User: What does the starting design look like, and how does it sit on its target, a bacterial DUF3253 domain-containing protein?

Target: MPDDKIEIENINTPGRAGRVNRGKYLAMRDALLAVLPDRAPGLTVADAKQALLPRLPEELFPGGSTAGWWLKAVQLDLEAKGRIRRAALKPLHLYRVAD

Starting antibody Fv: VH: QVQLQQSDAELVKPGASVKISCKASGYDITEADMHWVKQKPEQGLEWIGYINPLQDFIKYNEKFKGKATLTADKSSSTAYMQLNSLTSEDSAVYFCKMQGVGYWGQGTTLTVSS VL: DIVMTQSQKFMSTSLGNRVSVTCKASQNIGDDVAWFQQKPGQSPKTLIYSASKRASGVPDRFTGSGSGTDFTLTINNVQSEDLAEYFCQQRFNFPRTFGGGTKLEIK

Backbone model:
């Protein structure tokens, strides 16, 4: 079915679009955007993951399985699309772009 | 206070190229994405693409691939858009916009005339 | 491409009235819509992002609402300086696309 996948970017590999499951992408995207602050420096990736886990639909992410991979994929896509940015800190911090 | 200052209006002949600049003052362009937008009086607004100077990421609207080239000079906080192989269809006002802080440049009018 | 439709090309109103500008997306885009104001002879100005969040310095008489496919910019207590064209834009996916615009006239 053409609507079961969505194209995503990866900010580290520009010009190469991937295709991933649309439902899982959107669920992770909504969860990540819900927990990130809209001001730098934001949250570490680890803290963002911990905060978003209870927001993930169980049927799509049973027991939080695969959440790490999906968080990374969605993070890199949202960075490419300019919806989130990283702060230049160690460990890496993420925040939502205000407009 | 952030300000985006674009280069002056251009009158050029078909086939030429132009390079429009957008200088950010009061803000480091590596902390925001720079978008470019085309406006013709009766055709509304078209998104051309953007550059993320921090991560060296560039994305073009497919309609403008080959037409537009986006670059940035981090040391001068200036973004550039080069338009190639100009035709009358390229006559428009071109805006830069710094996402994250909500500022638009004043616009650069390009007139391509035989 | 995601099509953004503003069905009202022109609207006319009086000072102090409330007006609503609508925008419909061709697919579910969550809250990834922005609204811009462009006064005659000027560059656009961001009013609303993420469907309902006001940009810095925007008066609270401007409000945004909606999610999914249907979005509304509401202007309460319309002022003379609100004479402008209003555009929506989706930011959900590439290419970013604008609505066709709605011109507001004030009597």
């Amino acid at each position: 079915m053409p609507d079961d996948k969505i194209e995503i970017e990866n900010i580290n590999t520009p010009g190469r679009a991937g295709r991933v499951n649309r439902g899982k992408y959107l669920a992770m995207r909504d969860a990540l955007l819900a927990v990130l602050p809209d001001r730098a420096p934001g949250l570490t990736v680890a803290d963002a993951k911990q905060a978003l886990l209870p927001r993930l639909p169980e049927e799509l992410f049973p027991g939080g399985s695969t959440a790490g991979w999906w968080l990374k994929a969605v993070q890199l896509d949202l960075e490419a699309k300019g919806r989130i940015r990283r702060a230049a800190l160690k460990p890496l911090h993420l925040y939502r772009v205000a407009d | 206070q952030v300000q985006l200052q674009q280069s002056d209006a251009e009158l050029v002949k078909p086939g030429a190229s132009v390079k429009i600049s957008c200088k950010a003052s009061g803000y480091d362009i590596t902390e925001a994405d720079m978008h470019w937008v085309k406006q013709k009086p009766e055709q509304g607004l078209e998104w051309i693409g953007y550059i993320n100077p921090l991560q060296d990421f560039i994305k073009y609207n497919e309609k403008f691939k080959g037409k537009a080239t986006l670059t940035a000079d981090k040391s001068s906080s200036t973004a550039y858009m080069q338009l190639n192989s100009l035709t009358s269809e390229d006559s428009a006002v071109y805006f830069c916009k710094m996402q994250g802080v909500g500022y638009w440049g004043q616009g650069t009018t390009l007139t391509v005339s035989s | 491409d995601i099509v953004m439709t503003q069905s009202q090309k022109f609207m006319s109103t009086s000072l102090g009235n409330r007006v609503s500008v609508t925008c419909k997306a061709s697919q579910n885009i969550g809250d990834d819509v922005a609204w811009f104001q462009q006064k005659p002879g000027q560059s656009p100005k961001t009013l609303i992002y993420s469907a309902s969040k006001r940009a810095s310095g925007v008066p609270d008489r401007f409000t945004g609402s909606g999610s999914g496919t249907d979005f509304t910019l509401t202007i309460n207590n319309v002022q003379s300086e609100d004479l402008a064209e209003y555009f929506c834009q989706q930011r959900f996916n590439f290419p970013r696309t604008f609505g066709g615009g709605t011109k507001l006239e004030i009597k």

Advisor: Structures and outcomes here are all computed, with each effect judged by comparing predicted interfaces rather than by experiment. Binder residues carry H: (heavy) or L: (light), numbered sequentially along each chain; target residues have no prefix.

The heavy CDR2 loop covers Ile11, Pro14 and Ala80, heavy CDR3 meets Val97 and Ala98, and light CDR3 rests against Leu26, Arg29 and Lys81. Salt bridges join H:Asp33 to Arg85, H:Lys59 to Glu9, L:Asp32 to Arg29 and Arg83, and both H:Lys97 and L:Arg91 to Asp99. This is our initial working design.

User: What does H:Gln55Asn + H:Val101Gly do? The glutamine lies against Ile11 and Arg86, while the valine grazes Ala98 and Asp99.

Advisor: The variant ranks far worse, with no reliable pose. Glycine may loosen heavy CDR3, but this pair cannot separate the edits.

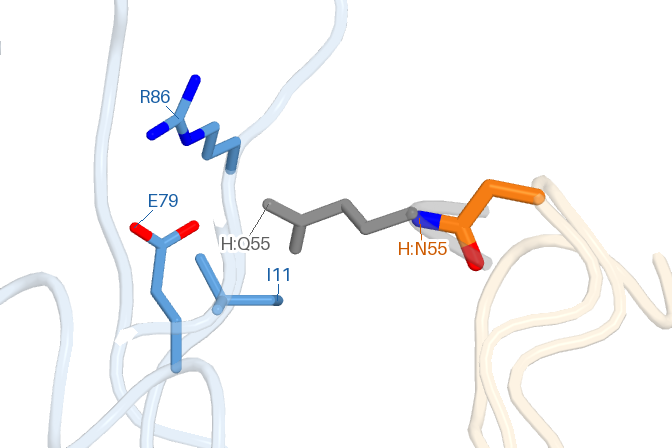
H:Gln55Asn near Ile11, Glu79 and Arg86, with the old side chain gray, the new one orange and target residues blue. Each close-up shows one of several predicted models, with close polar atoms joined by dashes; the description keeps to bonds found in a majority of the models.

User: And H:Gly100Leu + L:Ser50Thr? The glycine hydrogen-bonds to Ala98, backbone to backbone; the serine, in light CDR2, brushes Arg83 and Arg96.

Advisor: It is less likely to bind, by the model, which cannot place it confidently. Leucine might crowd the close backbone approach, though threonine could also contribute.

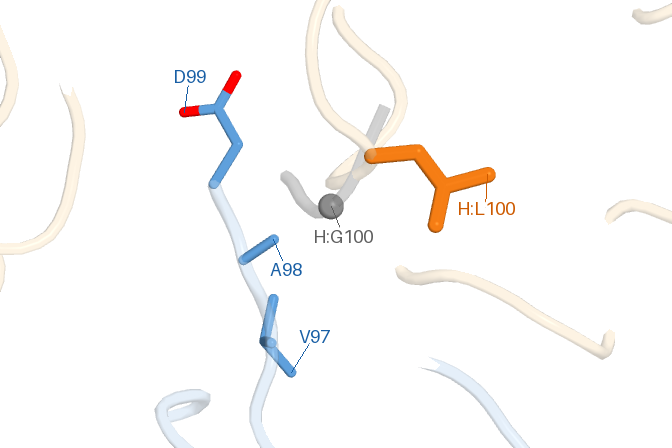
H:Gly100Leu beside Val97, Ala98 and Asp99.

User: In light CDR3, L:Arg91 pairs with Asp99, and L:Phe94 leans on Ala80 and Lys81. What about L:Arg91Tyr + L:Phe94Leu?

Advisor: It scores about level, so the working design stays. Tyrosine packs against Arg83, Ala98 and Asp99 and adds a backbone hydrogen bond with Arg83. Leucine keeps only Lys81, and L:Tyr49 loses Asp99. The new packing may offset those losses and the missing salt bridge.

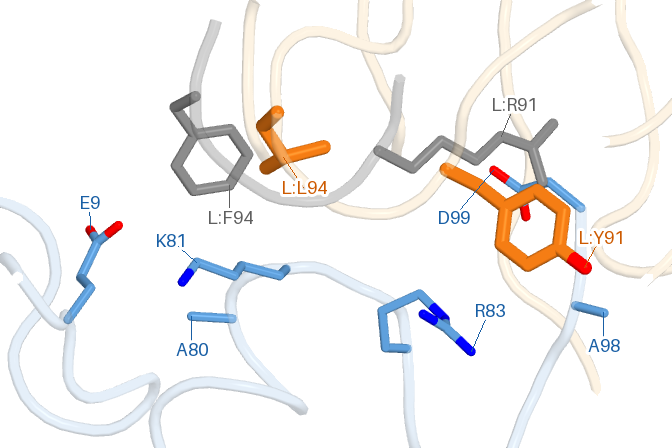
L:Arg91Tyr + L:Phe94Leu with Glu9, Ala80, Lys81, Arg83, Ala98 and Asp99.

User: Suppose we combine H:Gln55Asn + L:Phe94Leu, at the residues touching Ile11 and Arg86, and Ala80 and Lys81.

Advisor: The ranking hardly moves, and neither edit is kept. Asparagine makes no lasting contact, leucine retains Lys81, and L:Arg96 loses its bond to the Lys81 backbone. These contacts seem dispensable here, which points to H:Val101Gly, alone or in combination, as the first variant's problem.

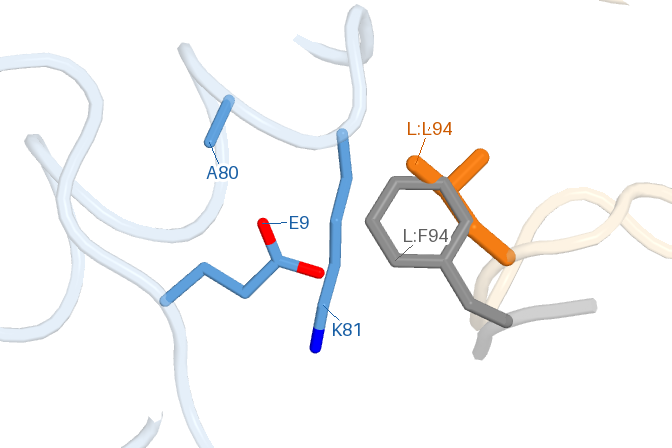
L:Phe94Leu near Glu9, Ala80 and Lys81.

User: How about H:Ala32Gln + L:Gln27Asn? These CDR1 residues only skim Arg85 and Arg22, respectively.

Advisor: This is far inferior by the score and yields no dependable pose. Such faint contacts don't explain the drop.

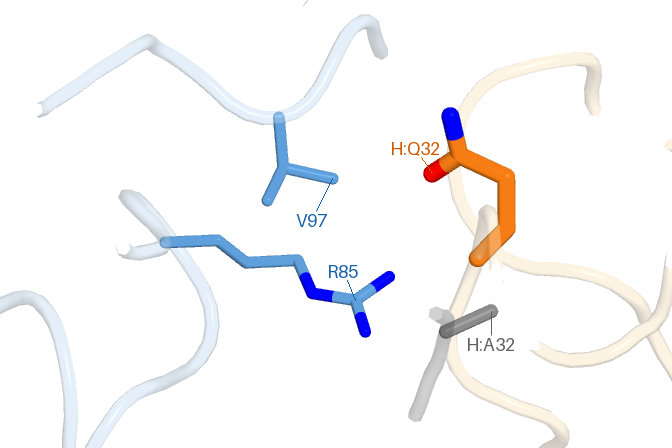
H:Ala32Gln near Arg85 and Val97.

User: Take H:Glu31Asp + L:Tyr49Gly. The glutamate grazes Arg85 and Tyr95; the framework tyrosine rests on Ala98 and Asp99.

Advisor: It ties with the working design, which stays. Aspartate keeps the same faint contacts, glycine hardly reaches Asp99, and H:Gln99 gains a hydrogen bond to Asp99. The ring appears nonessential, or that bond compensates.

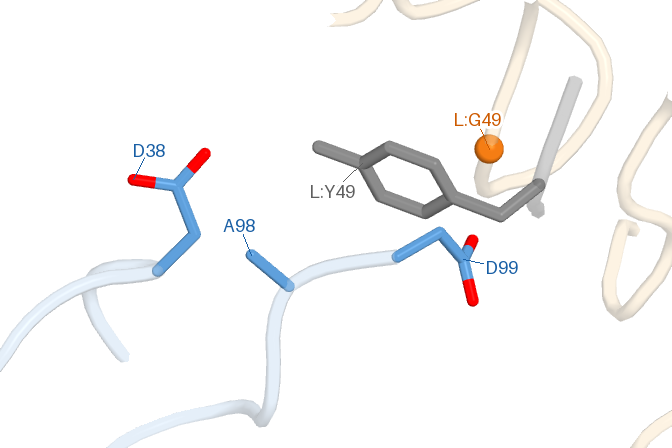
L:Tyr49Gly with Asp38, Ala98 and Asp99.

User: In heavy CDR2, H:Leu54 brushes Arg85 and Arg86, and H:Phe57 covers Ile11, Pro14 and Ala80. What follows from H:Leu54Lys + H:Phe57Tyr?

Advisor: The variant ranks better and becomes the working design. Tyrosine preserves the ring packing, lysine stays peripheral while also grazing Ala88, and L:Asp32 now packs against Arg83. Both edits may suit a partly exposed edge by adding polarity, but the contacts don't single out either.

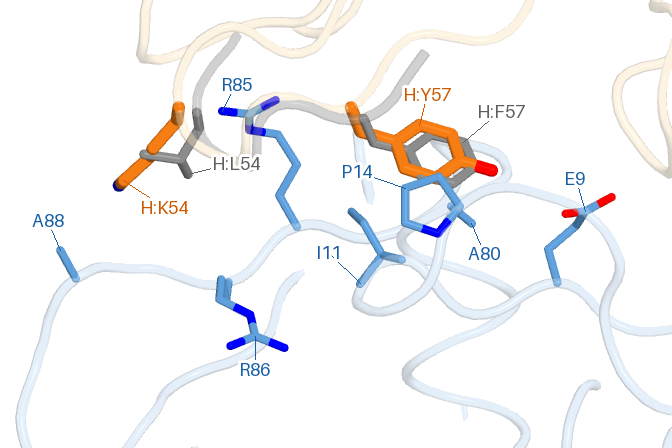
H:Phe57Tyr + H:Leu54Lys with Glu9, Ile11, Pro14, Ala80, Arg85, Arg86 and Ala88.

User: What about H:Asp33Tyr + H:Gln55Tyr, replacing Arg85's salt-bridge partner and the residue against Ile11 and Arg86?

Advisor: That scores far below the working design. H:Tyr33 leaves Arg85, bonding to the Glu79 backbone and packing against Gly82, while H:Tyr55 makes only glancing contacts. Heavy CDR3 gains backbone bonds with Gly82 and Asp99, but these apparently cannot offset bulky rings that engage neither arginine well.

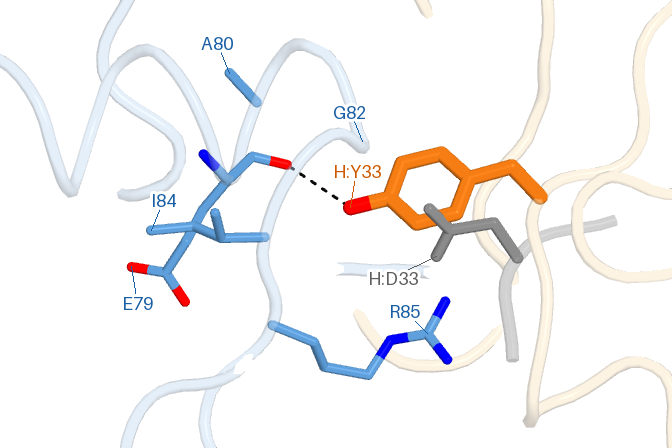
H:Asp33Tyr among Glu79, Ala80, Gly82, Ile84 and Arg85.

User: And L:Phe92Trp + L:Phe94Thr? L:Phe92 touches Ile6, Leu26 and Arg29, and L:Phe94 currently touches Glu9, Ala80 and Lys81.

Advisor: By the model, this is more likely to bind, and both edits carry forward. Tryptophan gives up Ile6 but keeps Leu26 and Arg29, adding a backbone hydrogen bond with the latter. Threonine touches only Lys81. H:Tyr50 gains contacts with Glu79 and Gly82, and L:Thr46 bonds to Asp99. L:Lys53 no longer sits near the like-charged Arg96, while L:Arg96 loses Lys81. A broader ring beside a smaller neighbor may let the interface settle better.

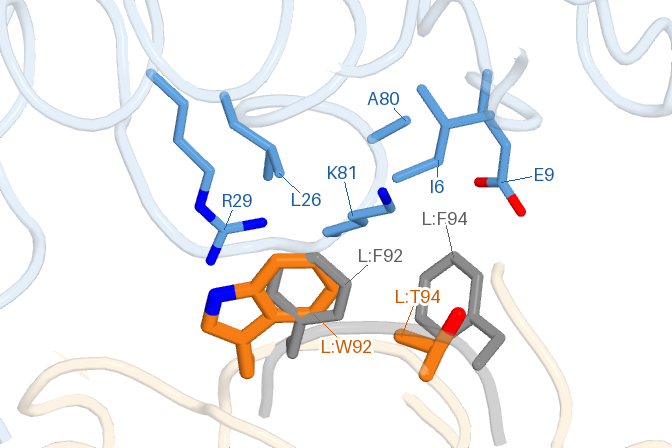
L:Phe92Trp + L:Phe94Thr with Ile6, Glu9, Leu26, Arg29, Ala80 and Lys81.

User: H:Lys97 pairs with Asp99, L:Lys53 now pairs with Asp38, and L:Arg96 bonds to the Gly82 backbone. What happens with H:Lys97Asn + L:Lys53Asn + L:Arg96Asn?

Advisor: It ranks far worse, and no convincing pose emerges. Asparagine lacks both charge and reach, so it probably cannot maintain these links, though which loss matters is unclear.

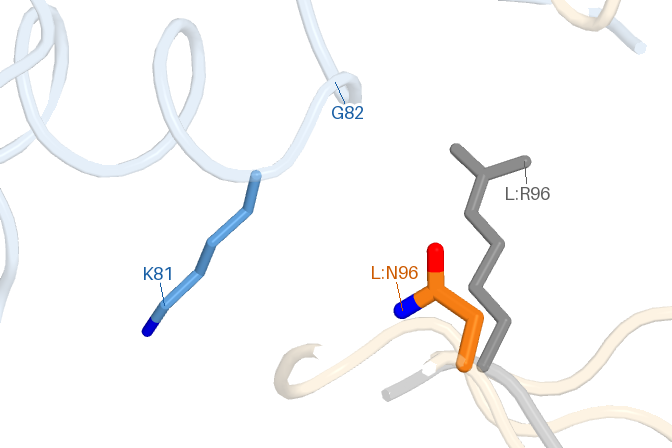
L:Arg96Asn near Lys81 and Gly82.

User: Consider H:Gly100Ser + L:Tyr49Leu. The glycine bonds to Ala98; the tyrosine now bonds to Asp38 besides touching Ala98 and Asp99.

Advisor: The model finds it much less likely to bind. Serine keeps the Ala98 bond, but leucine retains only Asp99, which loses H:Gly102 and L:Thr46. L:Arg91 comes near the like-charged Arg83, and new backbone bonds to Val97 and Lys81 don't compensate. Since removing the L:Tyr49 ring was tolerated earlier, crowding by serine is a plausible but unproven cause.

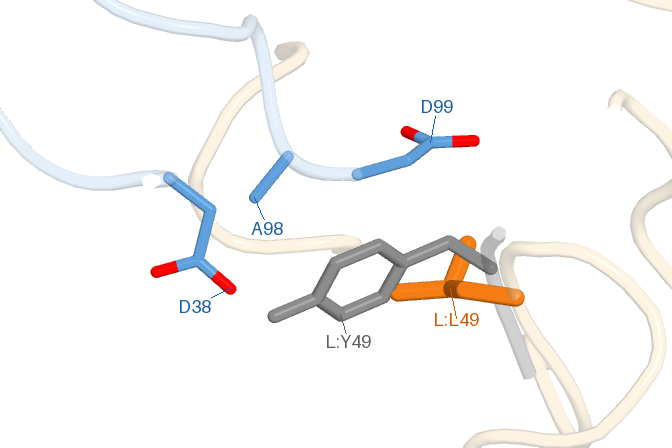
L:Tyr49Leu with Asp38, Ala98 and Asp99.

User: What of H:Asn52Asp + L:Asp31Glu + L:Ser50Ile? H:Asn52 grazes Arg85, while L:Asp31 forms a salt bridge and L:Ser50 a hydrogen bond with the target's Arg96.

Advisor: It falls far below the working design by the score, with its placement uncertain. Isoleucine lacks serine's hydroxyl and glutamate may overshoot, possibly disturbing both links to Arg96. The heavy-chain edit could matter too.

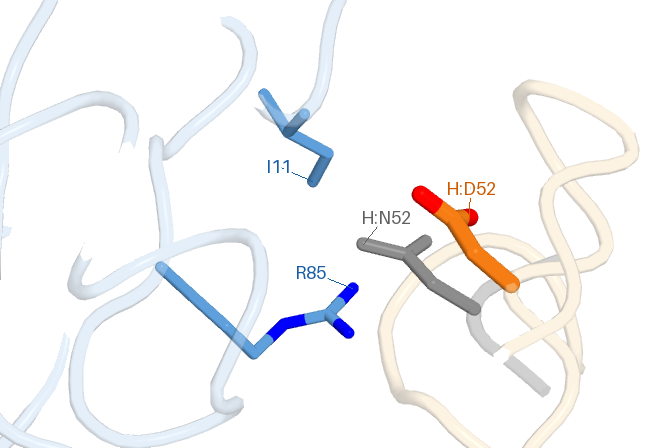
H:Asn52Asp near Ile11 and Arg85, overlaid on the earlier design's pose.

User: And H:Tyr57Asp + L:Arg96Ser? The tyrosine covers Ile11, Pro14 and Ala80 and now bonds to Glu9; the arginine bonds to the Gly82 backbone.

Advisor: This is far inferior by the score, again without a trustworthy pose. Aspartate would put negative charge beside Glu9 and a nonpolar patch, and serine is probably too short to reach Gly82. Either could suffice.

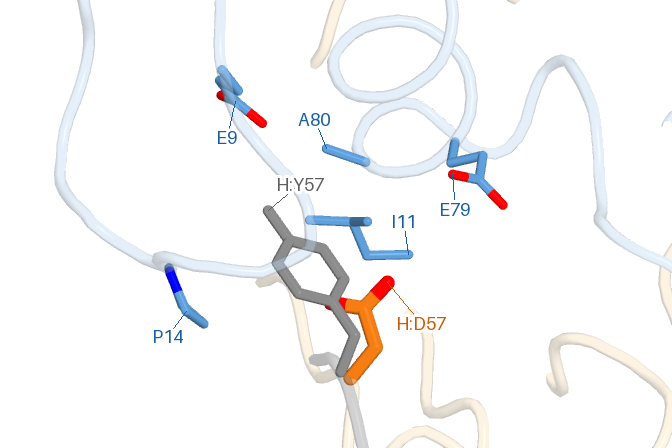
H:Tyr57Asp with Glu9, Ile11, Pro14, Glu79 and Ala80, overlaid on the earlier design's pose.

User: In heavy CDR3, how does H:Gly100Tyr + H:Val101Ile fare? The glycine bonds to Ala98, and the valine brushes Asp99.

Advisor: It ranks far worse. Tyrosine touches Tyr95 but loses the Ala98 bond, while isoleucine still only skims Asp99. The salt bridges from L:Asp31 to Arg96 and L:Arg91 to Asp99 also disappear, suggesting that the added bulk displaces the target's tail.

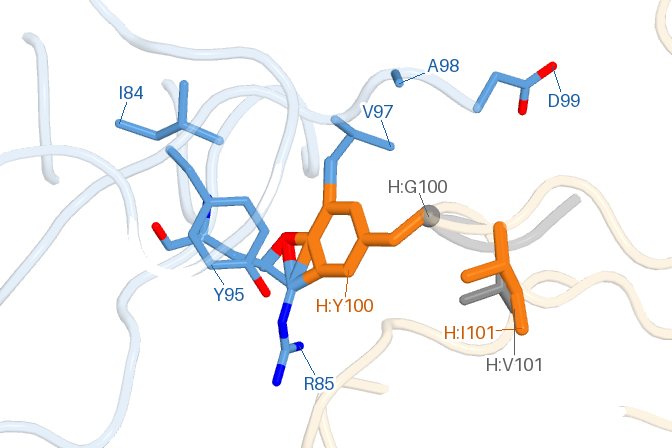
H:Gly100Tyr + H:Val101Ile with Ile84, Arg85, Tyr95, Val97, Ala98 and Asp99.

User: What about H:Glu31Asp + H:Asp33Asn + L:Arg91Tyr? H:Glu31 grazes Arg85 and Tyr95, H:Asp33 pairs with Arg85, and L:Arg91 packs and pairs with Asp99.

Advisor: This scores far above the working design and replaces it. H:Asp31 stays peripheral, H:Asn33 holds Arg85 by a hydrogen bond, and L:Tyr91 packs against Arg83, Ala98 and Asp99. H:Gln99 trades Val97 for bonds to Asp99 and the Gly82 backbone. Meanwhile Asp99 loses H:Lys97 and H:Gly102, and L:Lys53 again approaches Arg96.

Neutral side chains may be easier to bury here than charged ones. H:Glu31Asp and L:Arg91Tyr each appeared in a level variant, so the gain may reflect H:Asp33Asn, the combination or the earlier accepted edits.

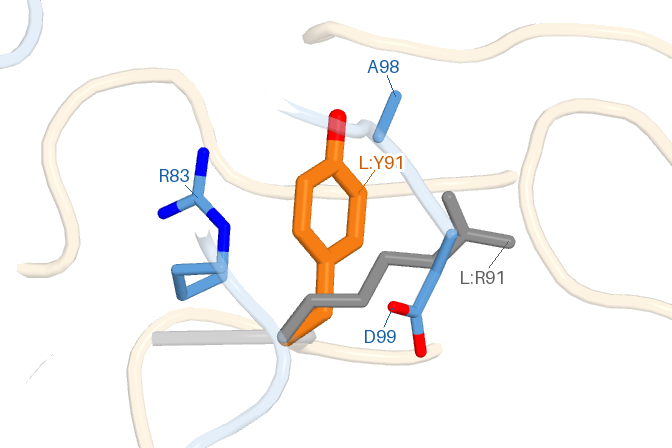
L:Arg91Tyr with Arg83, Ala98 and Asp99.

User: And H:Gly100Tyr + L:Arg96Lys? The glycine bonds to Ala98; the arginine now bonds to the Lys81 backbone and packs and pairs with Asp99.

Advisor: It is much less likely to bind, by the model, and finds no clear pose. Lysine keeps the charge but lacks arginine's branched hydrogen-bonding head. However, H:Gly100Tyr already accompanied a large drop, so lysine may not be responsible.

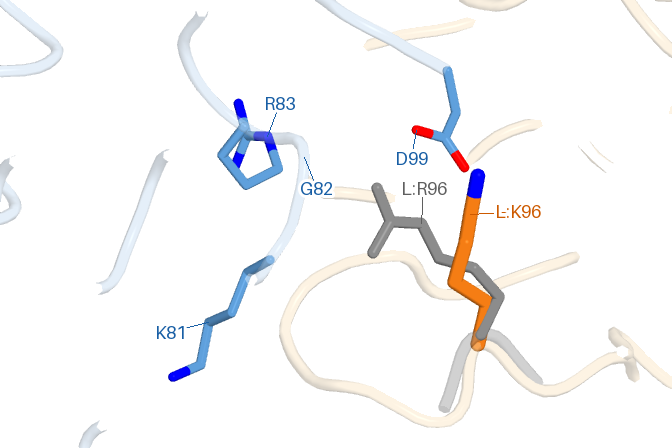
L:Arg96Lys with Lys81, Gly82, Arg83 and Asp99, overlaid on the earlier design's pose.

User: How about H:Gln55Asn + L:Trp92Phe? The glutamine rests on Arg86; the tryptophan covers Leu26 and Arg29, with a backbone bond to the latter.

Advisor: The variant ranks worse. Asparagine merely brushes Ile11, phenylalanine keeps Arg29 but loses Leu26, and H:Tyr57 loses its Glu9 bond. Since H:Gln55Asn was tolerated once, the smaller ring is the likelier cause, though it is not isolated.

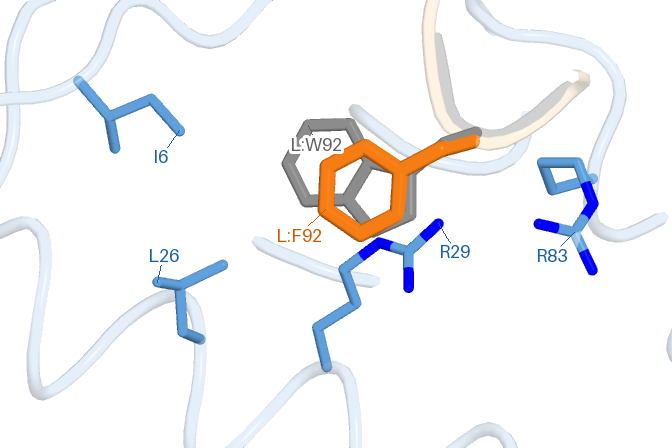
L:Trp92Phe with Ile6, Leu26, Arg29 and Arg83.

User: Which design comes out best overall?

Advisor: The one carrying H:Glu31Asp + H:Asp33Asn + H:Leu54Lys + H:Phe57Tyr + L:Arg91Tyr + L:Phe92Trp + L:Phe94Thr. It ranks far better than the start, with a confidently predicted interface.

Final design: VH: QVQLQQSDAELVKPGASVKISCKASGYDITDANMHWVKQKPEQGLEWIGYINPKQDYIKYNEKFKGKATLTADKSSSTAYMQLNSLTSEDSAVYFCKMQGVGYWGQGTTLTVSS VL: DIVMTQSQKFMSTSLGNRVSVTCKASQNIGDDVAWFQQKPGQSPKTLIYSASKRASGVPDRFTGSGSGTDFTLTINNVQSEDLAEYFCQQYWNTPRTFGGGTKLEIK

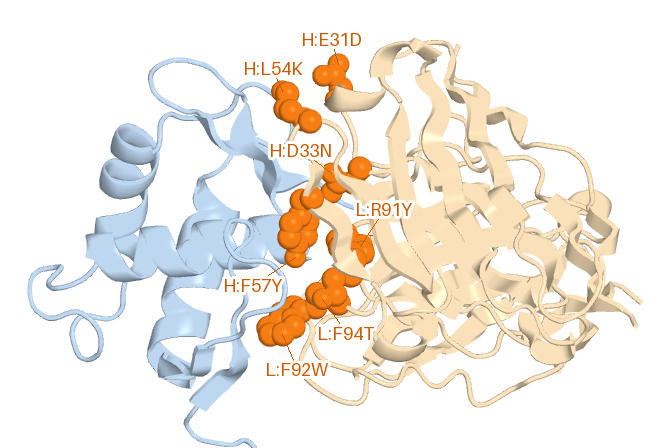
The whole final complex, target pale blue and binder pale orange, with side chains that differ from the start as orange spheres.

User: So what does this target want from a binder?

Advisor: With the caveat that no edit appears alone, the predictions favor aromatic rings on three patches: H:Tyr57 over Ile11, Pro14 and Ala80, L:Trp92 over Leu26 and Arg29, and L:Tyr91 against Arg83, Ala98 and Asp99.

They favor hydrogen-bond donors along the Glu79 to Gly82 backbone, supplied by H:Tyr50, H:Gln99 and L:Arg96, with a small L:Thr94 beside Lys81. Arg85 is well served by compact, neutral partners, H:Asn33 and H:Asn52. Complementary charge remains at L:Asp32 for Arg29 and Arg83, H:Lys59 for Glu9, and L:Arg96 for Asp99. H:Gly100 lets the backbone meet Ala98.

The predictions argue against adding a side chain at H:Gly100, replacing L:Arg96, or putting bulk at H:Asn33 or an acid at H:Tyr57. They give no reason to maximize salt bridges, since the best design gives up several for packing and neutral hydrogen bonds.